Antibody variants against a TfoX N-terminal domain-containing protein

The target is a TfoX N-terminal domain-containing protein from Pseudomonadota: MAYDEELSDRLQVELEGIMGISEKRMMGGLCFFLDGNMLAGAHRIKSEEPRFMFRVGKDNEAEALGREGAEIVELGGRRMGGLVFVAAEVCDQVALREWISLSMSFVAGLPAKELKG

The starting antibody Fv, with heavy (H:) and light (L:) chains each numbered sequentially, is: VH: EVQLVQSGAEVKKPGSSVKVSCKASGGIFNNFEISWVRQAPGQGLEWMGGIFVFTGLTNYAQKFQGRVTITADESTSTAYMELSSLRSEDTAVYYCARRPYSSGSNTVSWGQGTLVTVSS VL: NFMLTQPHSVSESPGKTVTISCTRSSGSLGNEDVYWYQQRPGSAPTTVIYRGDQRPSGVPDRFSGSIDSSSNSASLTISGLKTEDEADYYCQSRDVATLGYVFGGGTKLTVL

Co-folded model of the target and the binder:
Amino acid sequence: MAYDEELSDRLQVELEGIMGISEKRMMGGLCFFLDGNMLAGAHRIKSEEPRFMFRVGKDNEAEALGREGAEIVELGGRRMGGLVFVAAEVCDQVALREWISLSMSFVAGLPAKELKG
Amino acid sequence: EVQLVQSGAEVKKPGSSVKVSCKASGGIFNNFEISWVRQAPGQGLEWMGGIFVFTGLTNYAQKFQGRVTITADESTSTAYMELSSLRSEDTAVYYCARRPYSSGSNTVSWGQGTLVTVSS
Amino acid sequence: NFMLTQPHSVSESPGKTVTISCTRSSGSLGNEDVYWYQQRPGSAPTTVIYRGDQRPSGVPDRFSGSIDSSSNSASLTISGLKTEDEADYYCQSRDVATLGYVFGGGTKLTVL
């Protein structure tokens, strides 16, 4: 189990009632998808502080990284454009809703995508 | 296809309030981001605020902060914009607009507009 | 937080090409953020370009959009200009810091 259960539960509560949400373990955590497009996730790798992950898109990256506790996602030494980690300690319910809303506003505009198993 | 149907034109006195409705048909209302935009006679489009129905989060343009309230009723698929302390400068056509969503249209859908006239 | 600047008016003859600019005053203008709307007199706006360069179904292919990151501007280009293209045109971008939106001041296109 490579994800943070508390953070994933917080995401599940906020995403409840949204049509088209699905889950998949990937990227060292539990990721949530909107109609097959990655939206958000809960990430924990051994000893590291738990973090949310949000897909904001490359064009929104610079402004997103200006927010408190945000940093670019690097997985396996590879920089993942348009993805940011957000430190759980600065992401209260209001901040979480703001991040989810930003991510949704980008991802909801993408064509639906088939998930591969 | 998502369609947005707004409530009818209103004539209001200065100092009163107006509440405009925006009923969505088609699509999944809970997934919507709804904006409210106004246009005074002969003027351009002005964003007033919006609501992310799925999170309940609202945001307002600074100019309207304290006077505008935006809400949504999922059971009726209807968004509302209420503007208080009306002045003659608030005479405008008020539009609702739905932002793109992944299971539907990839474009912005606009309501037909609601004329609000503020006169003594 | 930022402004989108459009020319107040542009005019051109039928069959020609016109380009309407939209320049963002601060922060980066990205493809996914830019929408263009057409508004004919007495009507609600309609979308002619979404996400910088995408055309909705039913919009003629003579409408196109582009972003120039070096000048921090978007452009709407209408080729093969027709008299029915005479309208007001607005660009829009998202203010990511506030999750709000900004409209350009609008451009009146006259087809002479």
């Amino acid at each position: 189990m490579a994800y943070d259960e508390e953070l994933s539960d917080r995401l599940q509560v906020e995403l409840e009632g949204i049509m088209g949400i699905s889950e998949k373990r990937m990227m060292g955590g539990l990721c949530f998808f909107l109609d097959g497009n990655m939206l958000a996730g809960a990430h924990r790798i051994k000893s590291e502080e738990p973090r949310f992950m949000f897909r904001v898109g490359k064009d929104n990256e610079a402004e997103a990284l200006g927010r408190e506790g945000a940093e670019i996602v690097e997985l396996g030494g590879r920089r993942m454009g348009g993805l940011v980690f957000v430190a759980a300690e600065v992401c209260d319910q209001v901040a979480l809703r703001e991040w989810i809303s930003l991510s949704m506003s980008f991802v909801a505009g993408l064509p639906a995508k088939e998930l591969k198993g | 296809e998502v369609q947005l149907v707004q409530s009818g034109a209103e004539v209001k006195k200065p100092g009163s309030s107006v509440k405009v409705s925006c009923k969505a048909s088609g699509g999944i209302f809970n997934n919507f981001e709804i904006s409210w935009v106004r246009q005074a006679p002969g003027q351009g489009l002005e964003w007033m605020g919006g609501i992310f129905v799925f999170t309940g989060l609202t945001n307002y343009a600074q100019k309207f902060q304290g006077r505008v309230t935006i809400t949504a009723d999922e059971s009726t698929s209807t968004a509302y914009m209420e503007l208080s302390s009306l002045r003659s400068e608030d005479t405008a056509v008020y539009y609702c607009a739905r932002r793109p969503y992944s299971s539907g249209s990839n474009t912005v859908s606009w309501g037909q507009g609601t004329l609000v006239t503020v006169s003594s | 937080n930022f402004m989108l600047t459009q020319p107040h008016s542009v005019s051109e003859s039928p069959g020609k090409t016109v380009t309407i600019s939209c320049t963002r005053s601060s922060g980066s203008l990205g493809n996914e953020d830019v929408y263009w709307y057409q508004q004919r007199p007495g009507s609600a706006p309609t979308t002619v370009i979404y996400r910088g360069d995408q055309r909705p179904s039913g919009v003629p292919d003579r409408f196109s959009g582009s972003i120039d990151s070096s000048s921090n501007s978007a452009s709407l280009t209408i080729s093969g200009l027709k008299t029915e293209d005479e309208a007001d045109y607005y660009c829009q971008s998202r203010d990511v810091a506030t999750l709000g939106y900004v409209f350009g001041g609008g451009t009146k296109l006259t087809v002479l």

All structures and effects on binding described here are computed predictions, not measurements.

1. The starting design is the first template, and its placement on the target is too uncertain to assign contacts. What happens with H:N30S and L:R94L together? Prediction: The mutant is predicted to bind more weakly, so the template stays. It has no reliable placement either, which leaves no contacts to explain the result.

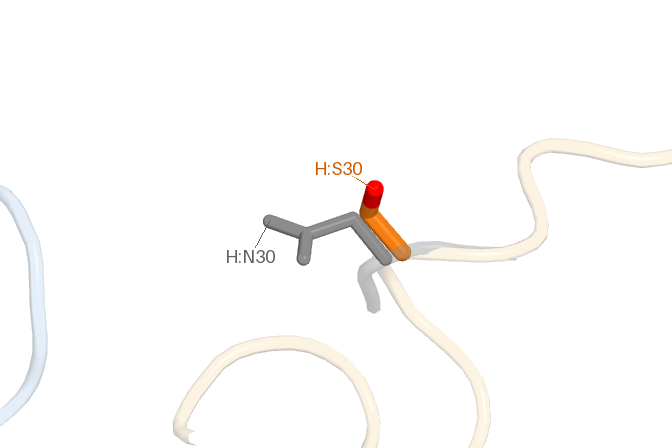
H:N30S, with the old binder overlaid on the new pose, shows the old side chain in gray and the new in orange; target residues, blue in close-ups, are too distant to appear. Here and below, any dashes link polar atoms that lie close in one sampled model; the text follows the consensus of the predictions, so the two can differ.

2. What about H:T55N in CDR-H2, where the threonine likewise has no assignable partner? Prediction: This change is predicted to boost binding greatly, and the mutant becomes the template. The antibody now takes a defined position, with H:N55 hydrogen bonding to target S101 and the backbone of target R97, while its own backbone also bonds to R97. Asparagine's amide reaches farther than threonine's hydroxyl and probably fastens the loop to this helix.

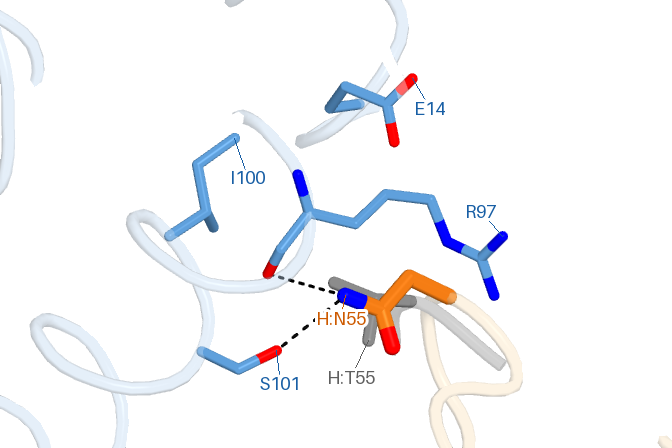
H:T55N is shown with target E14, R97, I100 and S101.

3. L:V96 in CDR-L3 rests against target N60, E63 and L102, and its backbone hydrogen bonds to target R67. How does L:V96S fare? Prediction: It is predicted to impair binding. Serine retains only the E63 contact. Elsewhere, H:S102 gains hydrogen bonds to target D35 and A108, while L:D33 nears the similarly charged target D59. A small polar side chain probably cannot fill the space that valine occupies.

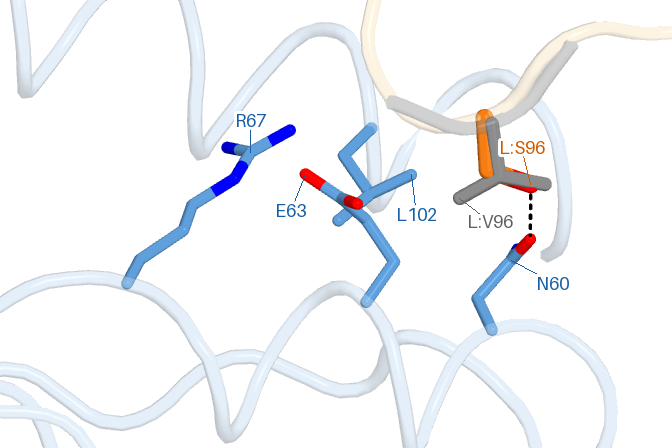
L:V96S appears among target N60, E63, R67 and L102.

4. L:R51 in CDR-L2 hydrogen bonds to the backbone of target F106 and lies against G109, while L:R94 in CDR-L3 contacts target S105. What follows from L:R51L with L:R94I? Prediction: The pair is predicted to diminish binding sharply. No dependable complex emerges. Aliphatic side chains lack arginine's reach and hydrogen bond donors, which may matter, but neither change can be blamed alone.

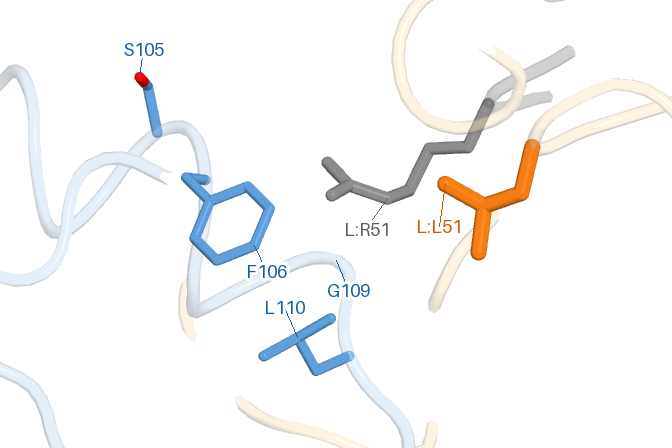
L:R51L is drawn with target S105, F106, G109 and L110.

5. H:F54 in CDR-H2 nestles against target I18, I100 and M104. What does adding a hydroxyl through H:F54Y do? Prediction: The mutant is predicted to bind far more weakly, and its position on the target becomes uncertain. Those target side chains are all nonpolar, so the hydroxyl probably crowds the patch or sheds its water without finding a hydrogen bond partner.

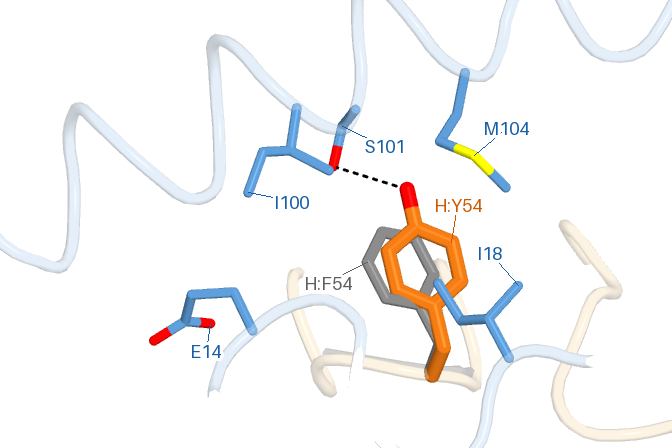
H:F54Y is shown with target E14, I18, I100, S101 and M104.

6. H:N55 hydrogen bonds to target R97 and S101, and L:E32 in CDR-L1 touches target F106 and the similarly charged D59. Suppose both become aspartate: how do H:N55D and L:E32D fare? Prediction: Together they are predicted to impair binding. The antibody sits differently, with H:D55 forming a salt bridge to target R78 and L:D32 lacking a consistent partner. Losing the amide donor or shortening the glutamate could each unsettle the earlier arrangement.

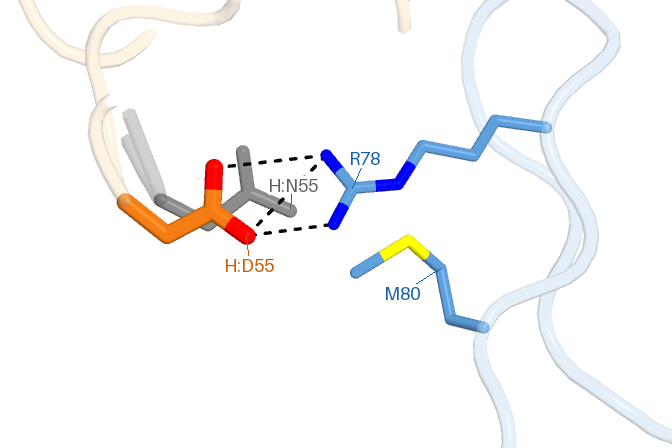
H:N55D appears with target R78 and M80, the old binder overlaid on the new pose.

7. H:L57 in CDR-H2 leans on target E98, and L:D33 in CDR-L1 just grazes target N60. What comes of H:L57V with L:D33Q? Prediction: This mutant is predicted to bind far more tightly and becomes the template. H:V57 lies against target R97, and L:Q33 hydrogen bonds to target N60 and the backbone of D59. H:F52 gains contact with target S105 and H:S102 bonds to target D35, although H:Y101 leaves target A108 and L:R51 loses its hold on target F106 and G109. A longer, neutral side chain plausibly suits the acidic surroundings of target D59, but the credit belongs to the pair.

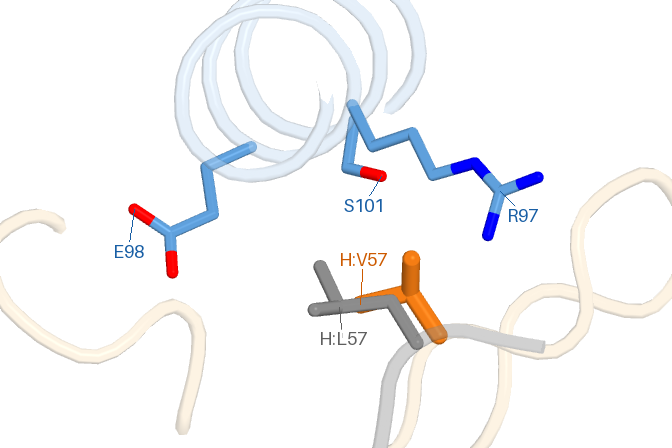
H:L57V is drawn with target R97, E98 and S101.

8. H:F54 still meets target I18, I100 and M104, while L:G30 in CDR-L1 brushes target D59. How does this template respond to H:F54Y plus L:G30A? Prediction: The combination is predicted to diminish binding greatly, and the complex is no longer well defined. That echoes tyrosine alone, although alanine may contribute.

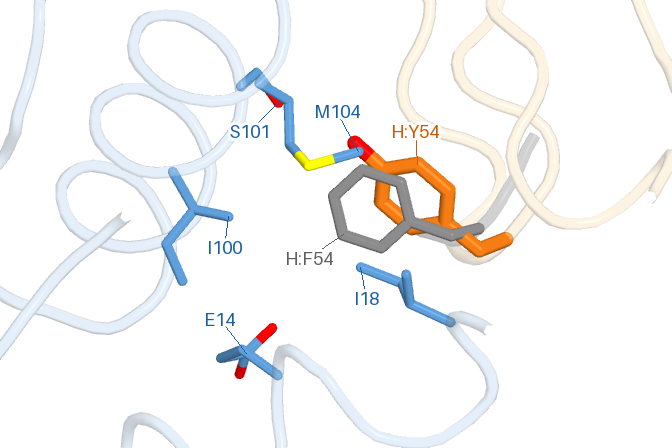
H:F54Y is overlaid on the earlier pose beside target E14, I18, I100, S101 and M104.

9. Consider a smaller residue facing that same nonpolar patch, along with a change at L:N31 in CDR-L1, whose backbone hydrogen bonds to target D59. What do H:F54V and L:N31T do? Prediction: They are predicted to impair binding severely, with no trustworthy placement. Valine is hydrophobic but may be too short to replace the ring; threonine's share cannot be separated.

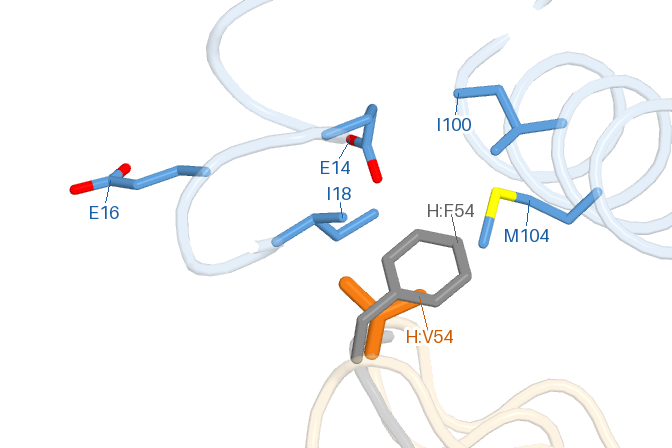
H:F54V is shown with target E14, E16, I18, I100 and M104.

10. H:N31 in CDR-H1 hydrogen bonds to the backbone of target M19, next to the patch under H:F54. What if H:N31S accompanies H:F54Y? Prediction: The mutant is predicted to bind much more weakly. Its contacts cannot be assigned with confidence. Tyrosine could account for the loss, so this says little about serine itself.

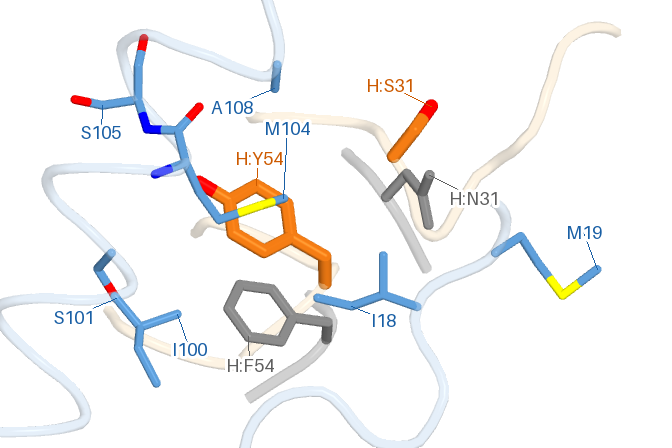
H:F54Y and H:N31S are overlaid on the earlier pose with target I18, M19, I100, S101, M104, S105 and A108.

11. L:G30 lightly touches target D59, and the backbone of L:N31 bonds to it. Where do L:G30A and L:N31S lead? Prediction: These changes are predicted to diminish binding. L:A30 now presses against target D59, which L:S31 only skims. L:R24 loses its salt bridge to target E63, and L:Q33 its hydrogen bonds to target D59 and N60. The loop seems to shift, perhaps because alanine adds bulk and restricts the backbone.

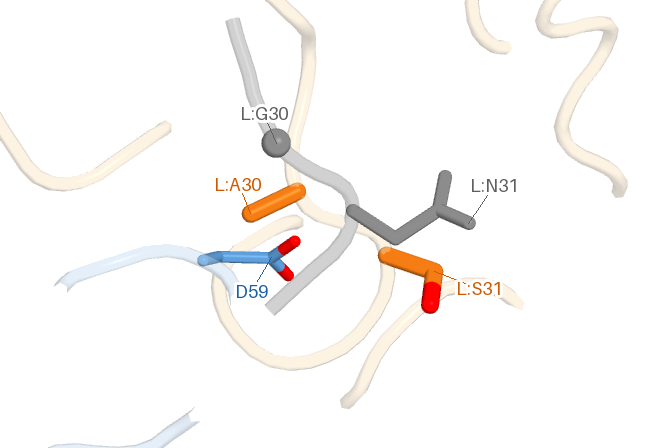
L:G30A and L:N31S appear beside target D59.

12. In CDR-L3, L:A97 makes glancing contact with target E63 and R67, and L:L99 sits against target S101 and L102. What is the effect of L:A97Q with L:L99E? Prediction: The pair is predicted to impair binding heavily, leaving no settled arrangement. A likely cost is placing a carboxylate against nonpolar target L102, though the larger glutamine could also interfere.

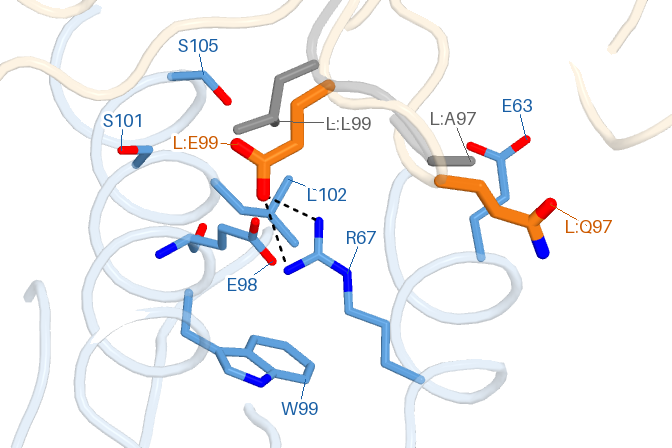
L:L99E and L:A97Q are drawn with target E63, R67, E98, W99, S101, L102 and S105.

13. L:R94 lies against target S105. What does reversing its charge with L:R94D do? Prediction: The mutant is predicted to bind more weakly. Aspartate makes no lasting target contact, probably because it is too short. Reach may also have mattered for leucine and isoleucine here, though each came with another change.

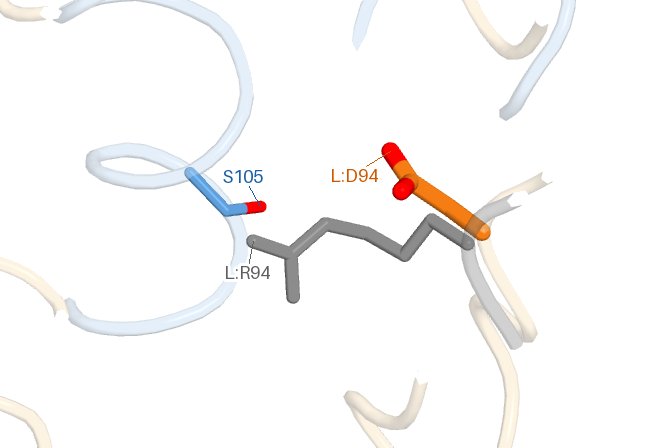
L:R94D is shown with target S105.

14. H:S103 in CDR-H3 only brushes target D35, and L:N31 bonds through its backbone to target D59. How do H:S103P and L:N31S fare together? Prediction: They are predicted to improve binding, and both enter the template. H:P103 keeps the light touch, and L:S31 keeps the backbone bond. H:S102 shifts its packing from target D35 to L34, while L:Q33 loses its bond to target D59. Proline may steady CDR-H3, though its effect is not isolated. Serine appears tolerable at L:31, which casts suspicion on L:G30A in mutant 11.

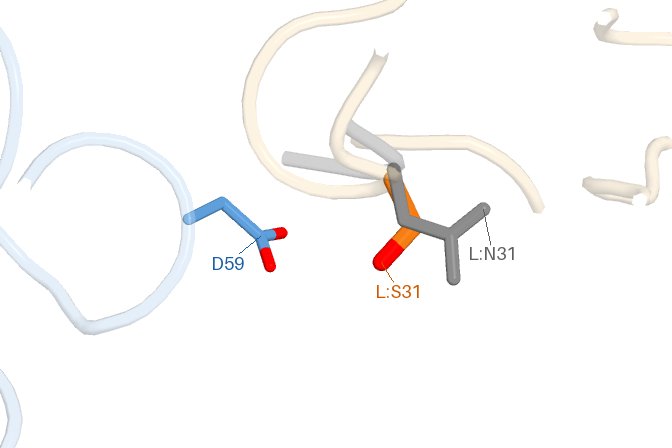
L:N31S appears beside target D59.

15. H:S102 in CDR-H3 fits against target L34 and A108, hydrogen bonds to D35, and bonds backbone to backbone with A108. What happens with H:S102G? Prediction: Removing the side chain is predicted to diminish binding. Glycine keeps only the backbone bond, although H:Y101 gains contact with target A108. Serine's hydroxyl and close fit probably both help, and glycine may also loosen the loop.

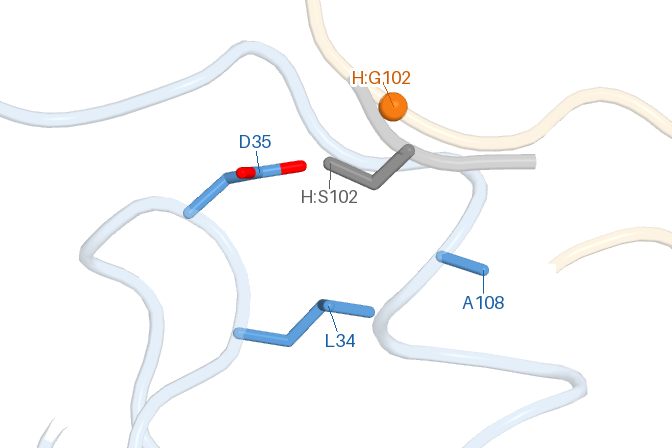
H:S102G is drawn with target L34, D35 and A108.

16. H:P100 in CDR-H3 skims target A108 and G109, while L:R51 now hydrogen bonds to the backbone of G109. What about H:P100Y with L:R51T? Prediction: This mutant is predicted to bind far more weakly. H:Y100 finds no consistent partner, and L:T51 scarcely reaches target G109. H:Y101 settles against target M104 and A108, but H:S102 loses its hold on A108 and H:F52 leaves target S105. A reshaped CDR-H3, the lost arginine bond, or both may be responsible.

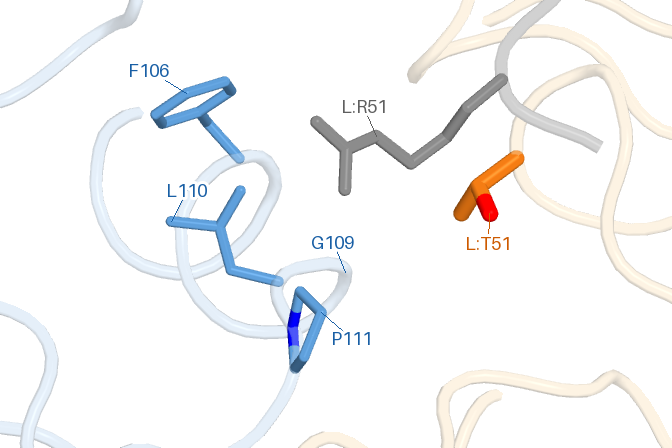
L:R51T is shown with target F106, G109, L110 and P111.

17. L:E32 rests on target F106 and bonds through its backbone to target D59, despite their shared negative charge. What does the neutral replacement L:E32N do? Prediction: It is predicted to impair binding greatly. The antibody has no reliable placement, so contacts cannot settle why. Glutamate's length may matter more than the repulsion, an idea consistent with the shorter aspartate in mutant 6.

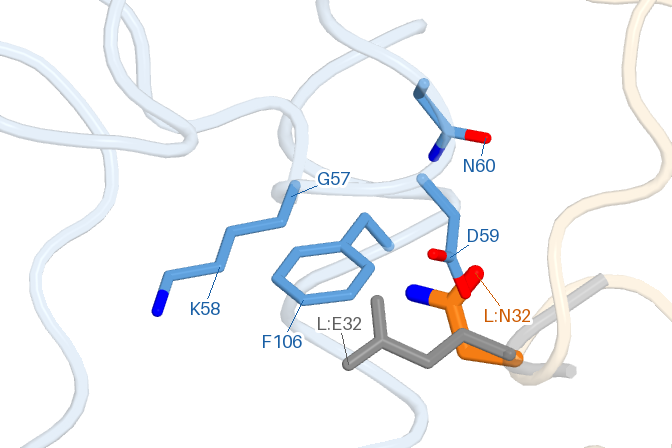
L:E32N is overlaid on the earlier pose with target G57, K58, D59, N60 and F106.

The best design overall is mutant 14, which carries H:T55N, H:L57V, H:S103P, L:N31S and L:D33Q and is predicted to bind far more tightly than the start. Its sequence is: VH: EVQLVQSGAEVKKPGSSVKVSCKASGGIFNNFEISWVRQAPGQGLEWMGGIFVFNGVTNYAQKFQGRVTITADESTSTAYMELSSLRSEDTAVYYCARRPYSPGSNTVSWGQGTLVTVSS VL: NFMLTQPHSVSESPGKTVTISCTRSSGSLGSEQVYWYQQRPGSAPTTVIYRGDQRPSGVPDRFSGSIDSSSNSASLTISGLKTEDEADYYCQSRDVATLGYVFGGGTKLTVL

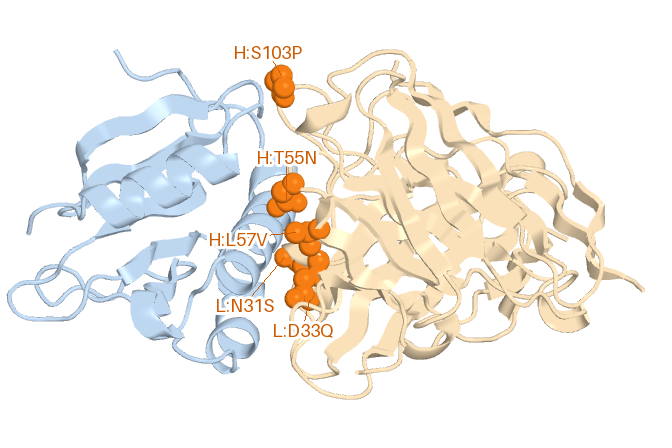
The whole final complex shows the target in pale blue and the binder in pale orange, with side chains that differ from the start as orange spheres.

What, then, does this target want from a binder? Along the target helix that includes R97 through S105, the predictions favor a neutral, hydrogen bonding asparagine at H:55 and phenylalanine at H:54, facing target I18, I100 and M104. H:F52 and H:V57 add nonpolar contact along that helix, while L:V96 and L:L99 cover target L102. In CDR-H3, they favor a small hydroxyl side chain at H:102, linking target D35 and A108, possibly helped by prolines at H:100 and H:103.

Around target D59 and N60, the favored light chain has glycine at L:30, neutral glutamine at L:33, and a glutamate at L:32 long enough to reach target F106. Arginines at L:51 and L:94 hydrogen bond to the target's G109 backbone and S105, respectively. Single changes argue against a hydroxyl on the H:54 ring, serine at L:96, aspartate at L:94, glycine at H:102 and asparagine at L:32. With less certainty, because the changes came in pairs, the predictions also disfavor acidic residues at H:55 and L:99 and a smaller side chain at H:54 or L:51.